# Nanobody substitutions against a DUF3240 domain-containing protein

The target was a DUF3240 domain-containing protein.

Target sequence: MAMHVVLIVEVEGLKSKEAFEKHLKKEGFMPILDEEFAYEGDTSTHLFSTRAFILEVTEKGLKKSGFNACKIMFQVGENPMEAYLYNLEKDIFEEVKL

Starting nanobody, numbered sequentially along the chain: EVQLVESGGGVVQPGGSLRLSCAASGFTFSYYELSWVRQAPGKGPEWVSSIRGIDGGTLYADSVKGRFTISRDNSKNTLYLQMNSLRPEDTALYYCARDPDYNEDGGFSMDGDHSSQGTLVTVSS

Backbone model:
Amino acid sequence: MAMHVVLIVEVEGLKSKEAFEKHLKKEGFMPILDEEFAYEGDTSTHLFSTRAFILEVTEKGLKKSGFNACKIMFQVGENPMEAYLYNLEKDIFEEVKL
Amino acid sequence: EVQLVESGGGVVQPGGSLRLSCAASGFTFSYYELSWVRQAPGKGPEWVSSIRGIDGGTLYADSVKGRFTISRDNSKNTLYLQMNSLRPEDTALYYCARDPDYNEDGGFSMDGDHSSQGTLVTVSS
């Protein structure tokens, strides 16, 4: 059963929105109509794998563009919303409380 | 390309131990939950254990709790399964999997990111 994903990206210093969004689109995340830095897609796997995919795709997209800071929030199906902040020193997204 | 390569299987007597390894490449290892799945002769796949990528939380099937320990080394992109107190019913082909698929009937599937031959564990007296 597929679950819908909504992804909100709060980014600073993004050097190429085009490069970032090209990568997200390639991986199945389409811009939401009339919203900036909001994306949607579908997943056919469970929550934990979908979470890992969202983090990986977003990180790769950010790195293709260049960026200074990023926090994301996403919801997978009816699961609680999750938030992650990119730790530039550790080079990884880390969970934060909403 | 996602690649998962298992090793460490073999023949062991009941009560013995083995340590399985799974070398991973082609994805951001630290983000992903990883699992061990086994398939005994003539049976469907059975979930054994999982380890989360974010907080390292572990889960085990009731049949292996207390005997098996899943672990990971993110610096080496490697997943491990330490198997102790082995029993004949642990005989199976063991696979590591990044995302075991759920089929629409609610079971585990071999169709996920599992793409390897597995490693055979035989426990016999």

All structures and binding effects described here were predicted by computation, and none was measured.

## 1. Tyr31Trp and Glu33Phe

The starting nanobody served as the template. Its Tyr31 lay against target Ala52, Leu55, Glu56, Glu59, Ile92 and Phe93, hydrogen-bonding to Glu59 and the Phe93 backbone, while its Glu33 rested on target Phe48. The mutant was predicted to bind far worse and could not be placed reliably. Tryptophan may have fitted the tyrosine's site poorly, although this pair alone could not assign the loss.

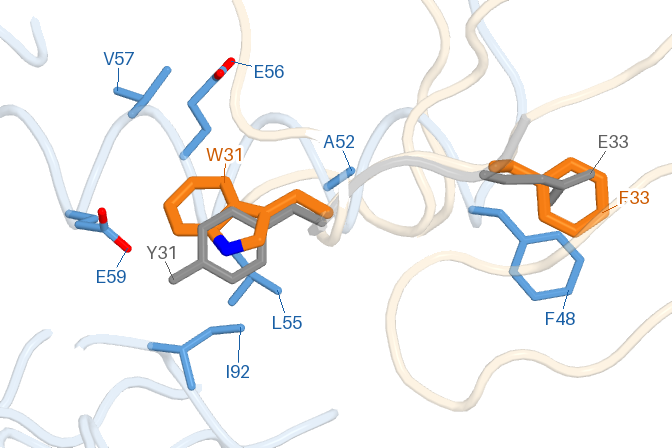
Tyr31Trp and Glu33Phe overlaid on the template's pose, with old side chains gray, new ones orange, and target residues including Phe48, Leu55 and Glu59 blue. Here and below, any dashes link polar atoms that lie close in one sampled model; the description keeps to bonds found in a majority of the models.

## 2. Thr28Val and Tyr32Lys

Binder Thr28 and Tyr32 both contacted and hydrogen-bonded to target Glu56, and Tyr32 also touched target Ala52. Together, the substitutions were predicted to diminish binding sharply. No dependable pose emerged. Both hydroxyls facing Glu56 were gone, and lysine's positive charge apparently did not compensate.

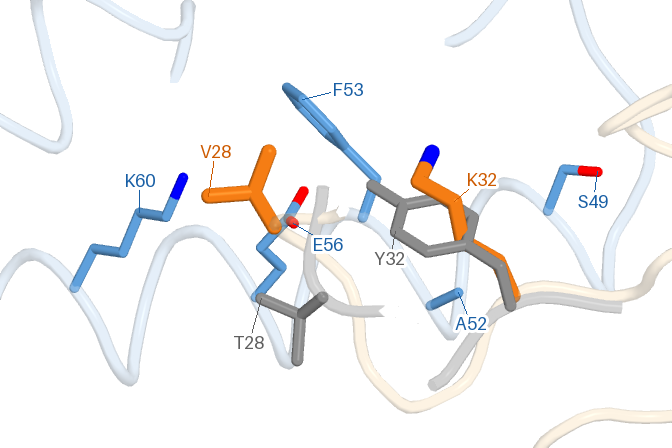
Thr28Val and Tyr32Lys overlaid on the template's pose, with target Ala52, Phe53 and Glu56.

## 3. Ser30Gly and Tyr31Pro

Binder Ser30 only grazed target Ile92, whereas Tyr31 bridged a target helix and strand. Predicted binding was much worse for this mutant, whose position on the target was uncertain. Proline removed the aromatic ring and its hydroxyl, and either substitution could have altered the loop's shape.

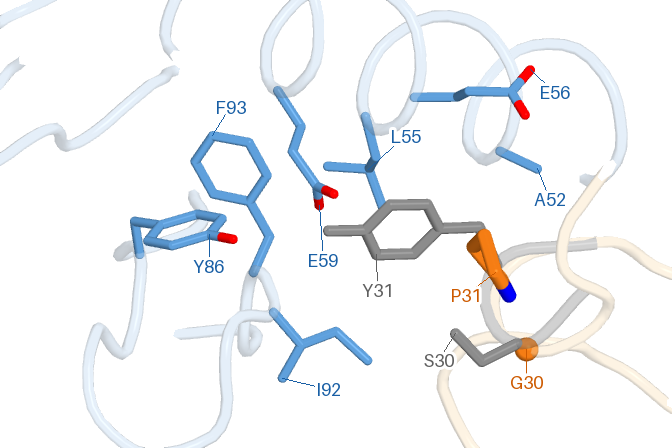
Ser30Gly and Tyr31Pro overlaid on the template's pose, with target Glu59, Ile92 and Phe93.

## 4. Tyr32Ile and Pro100Thr

In the template, Tyr32 sat against target Ala52 and Glu56, and Pro100 had no consistent partner. The pair was predicted to diminish binding greatly, leaving no trustworthy pose. Isoleucine's inability to hydrogen-bond to Glu56 through its side chain was a plausible cause, though the proline's loss may also have mattered.

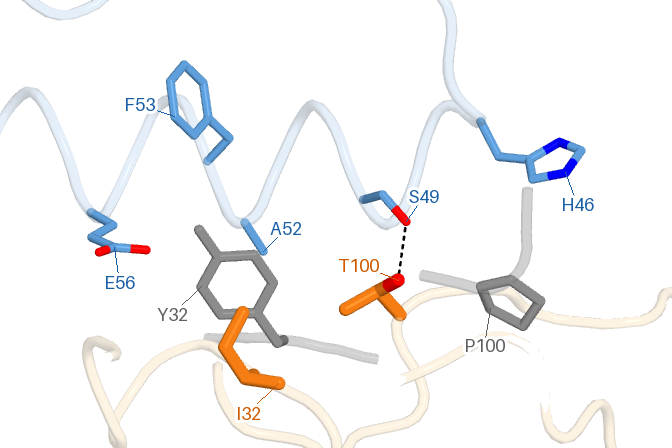
Tyr32Ile and Pro100Thr with target His46, Ala52 and Glu56.

## 5. Phe27Ile and Ser30Asp

Binder Phe27 brushed target Glu56, as Ser30 did target Ile92. This mutant was predicted to bind worse, and its contacts could not be assigned. Aspartate may have been repelled by target Glu59 and Asp91, or the phenylalanine may have supported the binder loop from within.

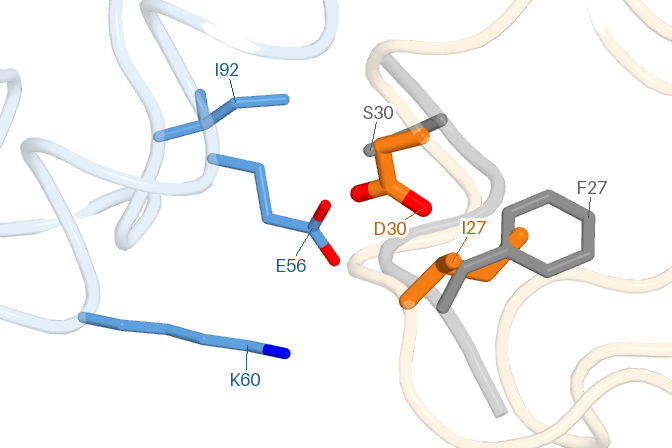
Phe27Ile and Ser30Asp with target Glu56, Lys60 and Ile92.

## 6. Tyr31His and Arg52Asn

Binder Tyr31 hydrogen-bonded to target Glu59 and Phe93, and binder Arg52 leaned on target Phe48. Replacing both was predicted to diminish binding severely. The complex had no clear arrangement. Both new side chains were shorter and may have fallen short of those partners.

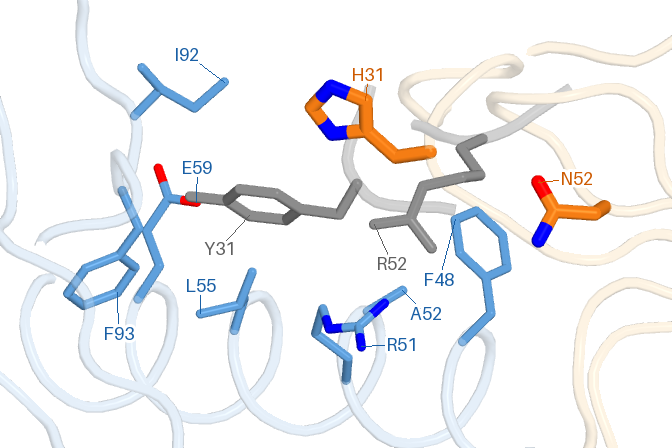
Tyr31His and Arg52Asn with target Phe48, Glu59 and Phe93.

## 7. Tyr31Arg

This substitution changed only binder Tyr31, whose contacts included the nonpolar target residues Ala52, Leu55, Ile92 and Phe93. The mutant was predicted to bind far worse and had no reliable pose. Although target Glu56 and Glu59 lay close by, a flexible, positive side chain seemed a poor replacement for a flat ring tipped with a hydroxyl.

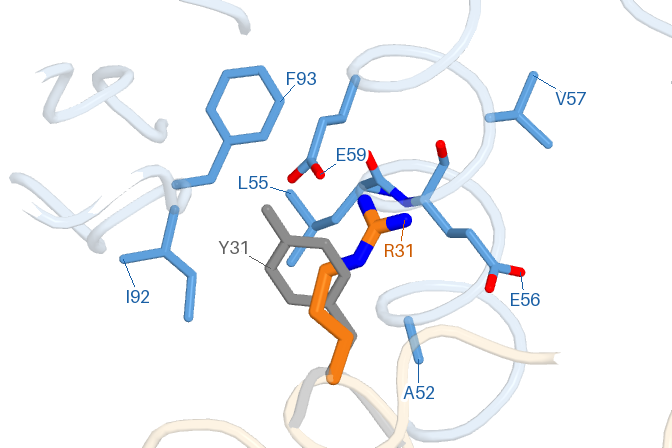
Tyr31Arg overlaid on the template's pose, with target Leu55, Glu56, Glu59 and Ile92.

## 8. Tyr31Gly and Pro100Leu

Binder Tyr31 nestled against target Leu55 and Ile92, while binder Pro100 made no lasting contact. Much worse binding was predicted, with no convincing placement. Glycine probably left the tyrosine's site empty, and leucine's effect could not be separated.

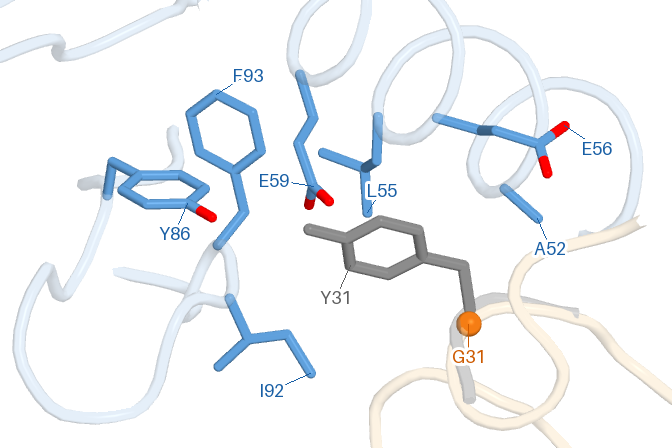
Tyr31Gly overlaid on the template's pose, with target Leu55, Ile92 and Phe93.

## 9. Glu33Phe and Pro100Ala

Of these two binder residues, only Glu33 consistently touched the target, at Phe48. Predicted binding was essentially unchanged, so the template was kept. The pose shifted, but Phe33 still met Phe48 and Ala100 found no stable partner. This tolerance suggested that Tyr31Trp had been the main liability in mutant 1.

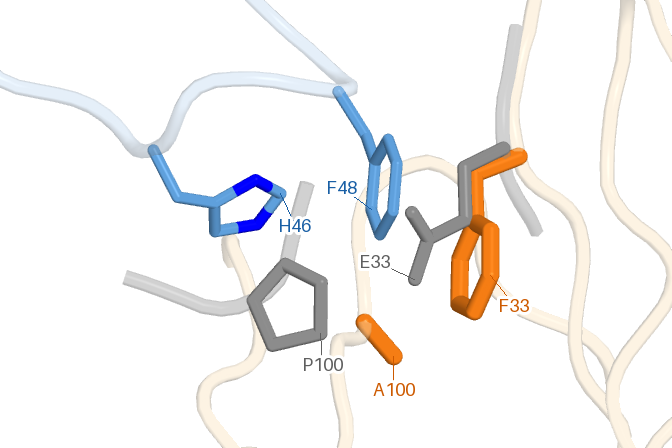
Glu33Phe and Pro100Ala with target His46 and Phe48.

## 10. Thr28Ser and Tyr32Arg

Binder Thr28 held target Glu56 through backbone and side-chain hydrogen bonds, joined by binder Tyr32. The mutant was predicted to bind far worse, and its pose was unresolved. Because serine kept a hydroxyl, loss of the tyrosine was the likelier cause, though neither substitution was tested alone.

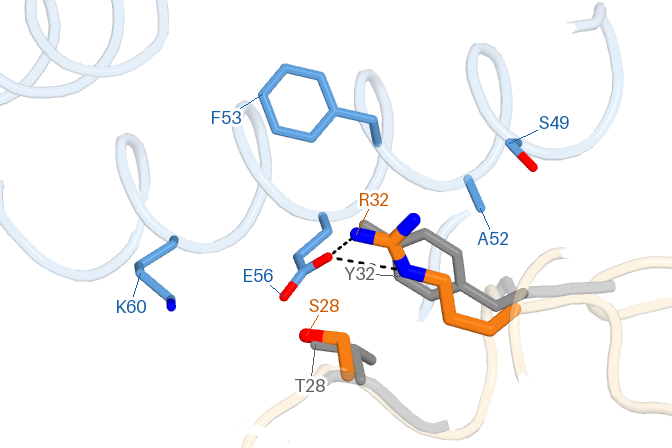
Thr28Ser and Tyr32Arg with target Ala52, Glu56 and Lys60.

## 11. Tyr31Val and Tyr32Trp

The binder's adjacent tyrosines both covered target Ala52 and Glu56. Exchanging them was predicted to diminish binding heavily, and no credible interface was modelled. Valine was probably too short to span the first site, while tryptophan may have crowded the second.

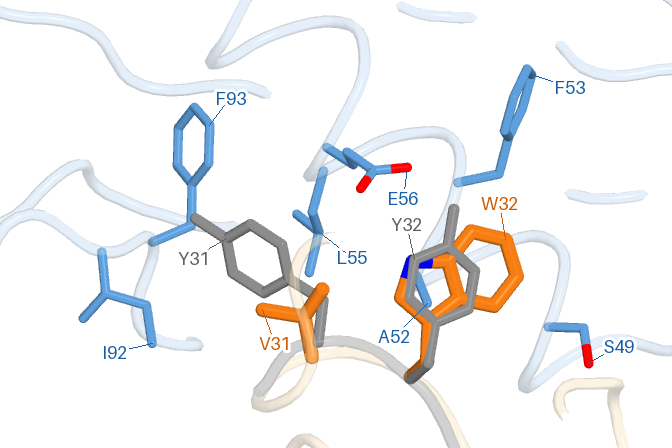
Tyr31Val and Tyr32Trp overlaid on the template's pose, with target Ala52, Leu55 and Glu56.

## 12. Ile54Leu and Tyr102Leu

Binder Ile54 contacted target Leu55, and binder Tyr102 had no persistent contact. This mutant was predicted to bind better and became the template. Leu54 reached target Tyr84 and Ile92, while Leu102 remained unengaged. Branching farther from the backbone may have suited Leu54 to that hydrophobic surface, but an indirect contribution from Tyr102Leu remained possible.

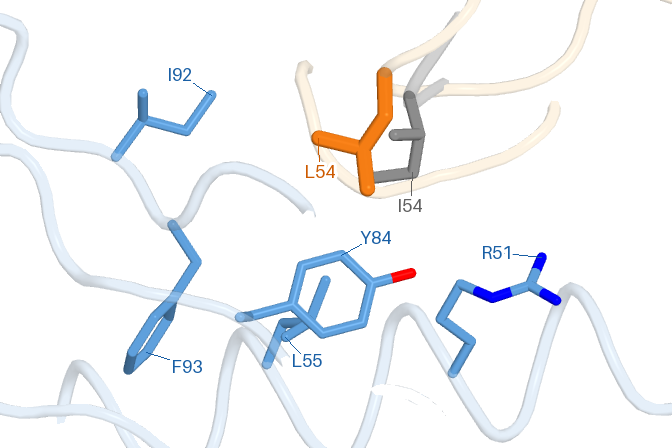
Ile54Leu with target Leu55, Tyr84 and Ile92.

## 13. Ser30Lys

In the new template, Ser30 still made only glancing contact with target Ile92. The substitution was predicted to boost binding greatly and was carried forward. Lys30 formed salt bridges with target Glu59 and Asp91, hydrogen-bonded to the Asp91 backbone and lay along Ile92. Its length probably let it cover nonpolar surface while delivering a positive charge to both acids, outweighing any repulsion from nearby target Lys63.

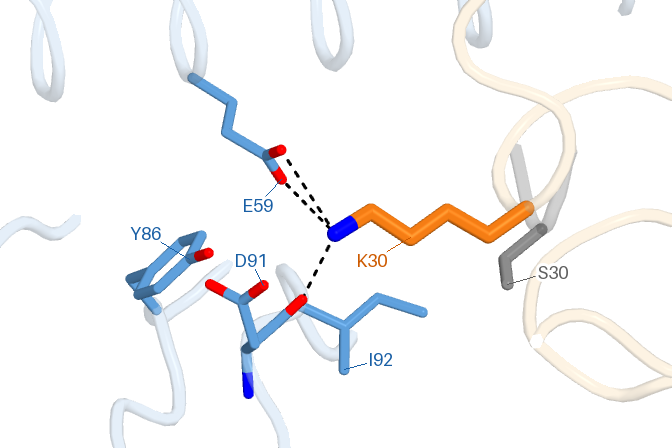
Ser30Lys with target Glu59, Asp91 and Ile92.

## 14. Asp101Tyr

The template's Asp101 hydrogen-bonded to target His46. With tyrosine there, the nanobody was predicted to bind about as well, and the substitution was not kept. Tyr101 only skimmed His46, suggesting that the lost hydrogen bond had contributed little or had been offset.

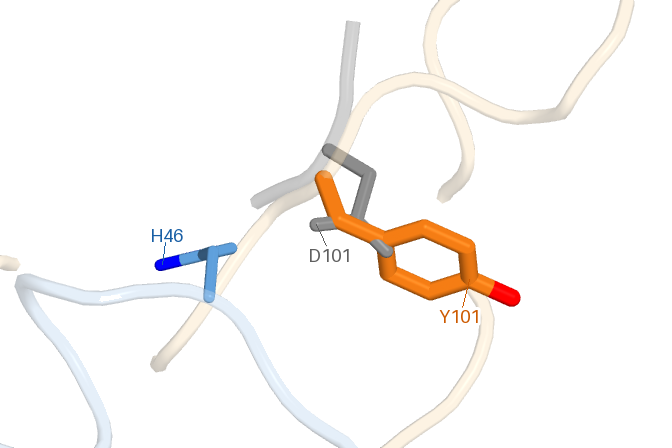
Asp101Tyr with target His46.

## 15. Tyr31Lys and Tyr32Leu

Binder Tyr31 still hydrogen-bonded to target Glu59 and Phe93, and Tyr32 to target Glu56. The double substitution was predicted to diminish binding steeply, with no well-defined pose. Even with Lys30 and Leu54 present, the binder apparently could not spare both rings and their hydroxyls.

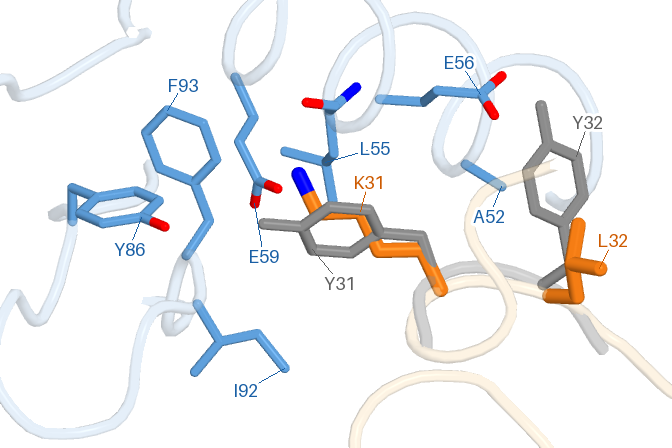
Tyr31Lys and Tyr32Leu overlaid on the template's pose, with target Ala52, Glu56 and Glu59.

## 16. Pro100Val and Asp101Tyr

In this template, Pro100 lightly touched target His46, the hydrogen-bond partner of binder Asp101. The pair was predicted to boost binding, and the mutant became the template.

Val100 merely grazed target Phe48, but Tyr101 settled against His46 and Phe48 and hydrogen-bonded to target Thr45 and Ser49. Binder Asp111 also gained a hydrogen bond to Thr45. Since Asp101Tyr alone had been neutral, replacing the rigid proline may have let the loop seat the tyrosine. Pro100Val was not tested by itself.

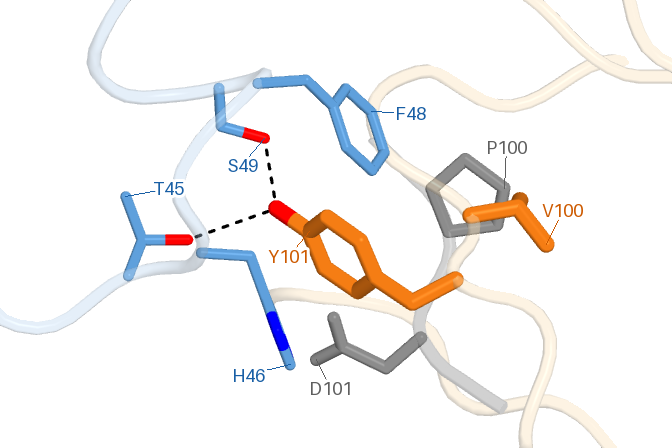
Pro100Val and Asp101Tyr with target Thr45, His46, Phe48 and Ser49.

## 17. Tyr101His and Gly112Met

Binder Tyr101 engaged target Thr45, His46, Phe48 and Ser49, while binder Gly112 had no regular contact. Predicted binding stayed about level, and the template was retained. His101 contacted only His46, Met112 found no steady partner, and binder Asp111 lost its bond to Thr45. These thinner contacts did not explain the unchanged outcome.

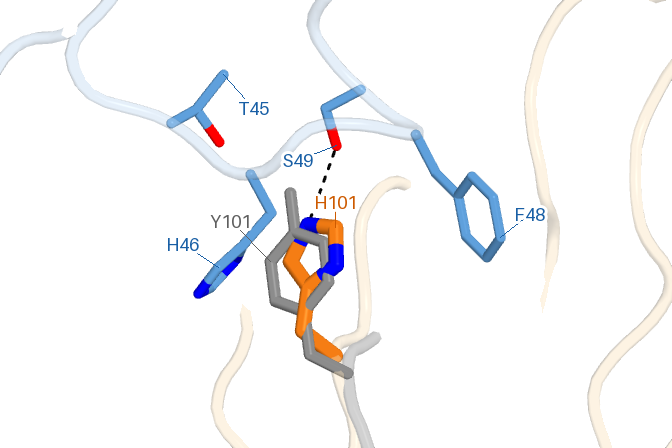
Tyr101His with target Thr45, His46, Phe48 and Ser49.

## The best design

Mutant 16 ranked best overall and was predicted to bind far better than the starting nanobody. It carried Ser30Lys, Ile54Leu, Pro100Val, Asp101Tyr and Tyr102Leu.

Final sequence: EVQLVESGGGVVQPGGSLRLSCAASGFTFKYYELSWVRQAPGKGPEWVSSIRGLDGGTLYADSVKGRFTISRDNSKNTLYLQMNSLRPEDTALYYCARDVYLNEDGGFSMDGDHSSQGTLVTVSS

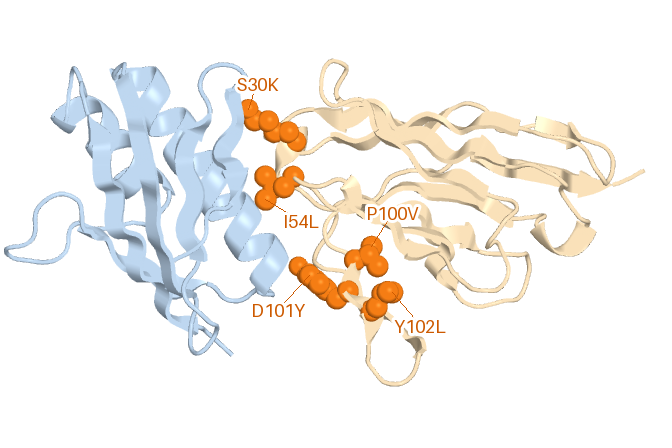
The final complex, with the target pale blue, the binder pale orange and side chains differing from the start as orange spheres.

## What the target wanted from a binder

The predictions favored tyrosines at binder positions 31 and 32. Tyr31 covered the surface between target Leu55 and Ile92 while hydrogen-bonding to Glu59 and the Phe93 backbone, and Tyr32 joined binder Thr28 in holding target Glu56. Beside them, a long, positive side chain at position 30 gave the largest predicted gain, with lysine reaching target Glu59 and Asp91.

Other gains came in pairs. Binder Leu54, which rested on target Leu55 and Ile92 in the final model, was favored together with Leu102. Binder Val100 with Tyr101 extended the interface around target Thr45 to Ser49, where binder Asp99 already hydrogen-bonded, although histidine at 101 was tolerated alongside Met112. Binder position 33 could meet target Phe48 with either glutamate or phenylalanine.

The predictions disfavored Phe27Ile combined with Ser30Asp and, above all, replacing binder Tyr31 or Tyr32. Every mutant lacking either was predicted to bind far worse, even with another ring or a positive charge facing the target's acidic helix, though only Tyr31 was changed in isolation.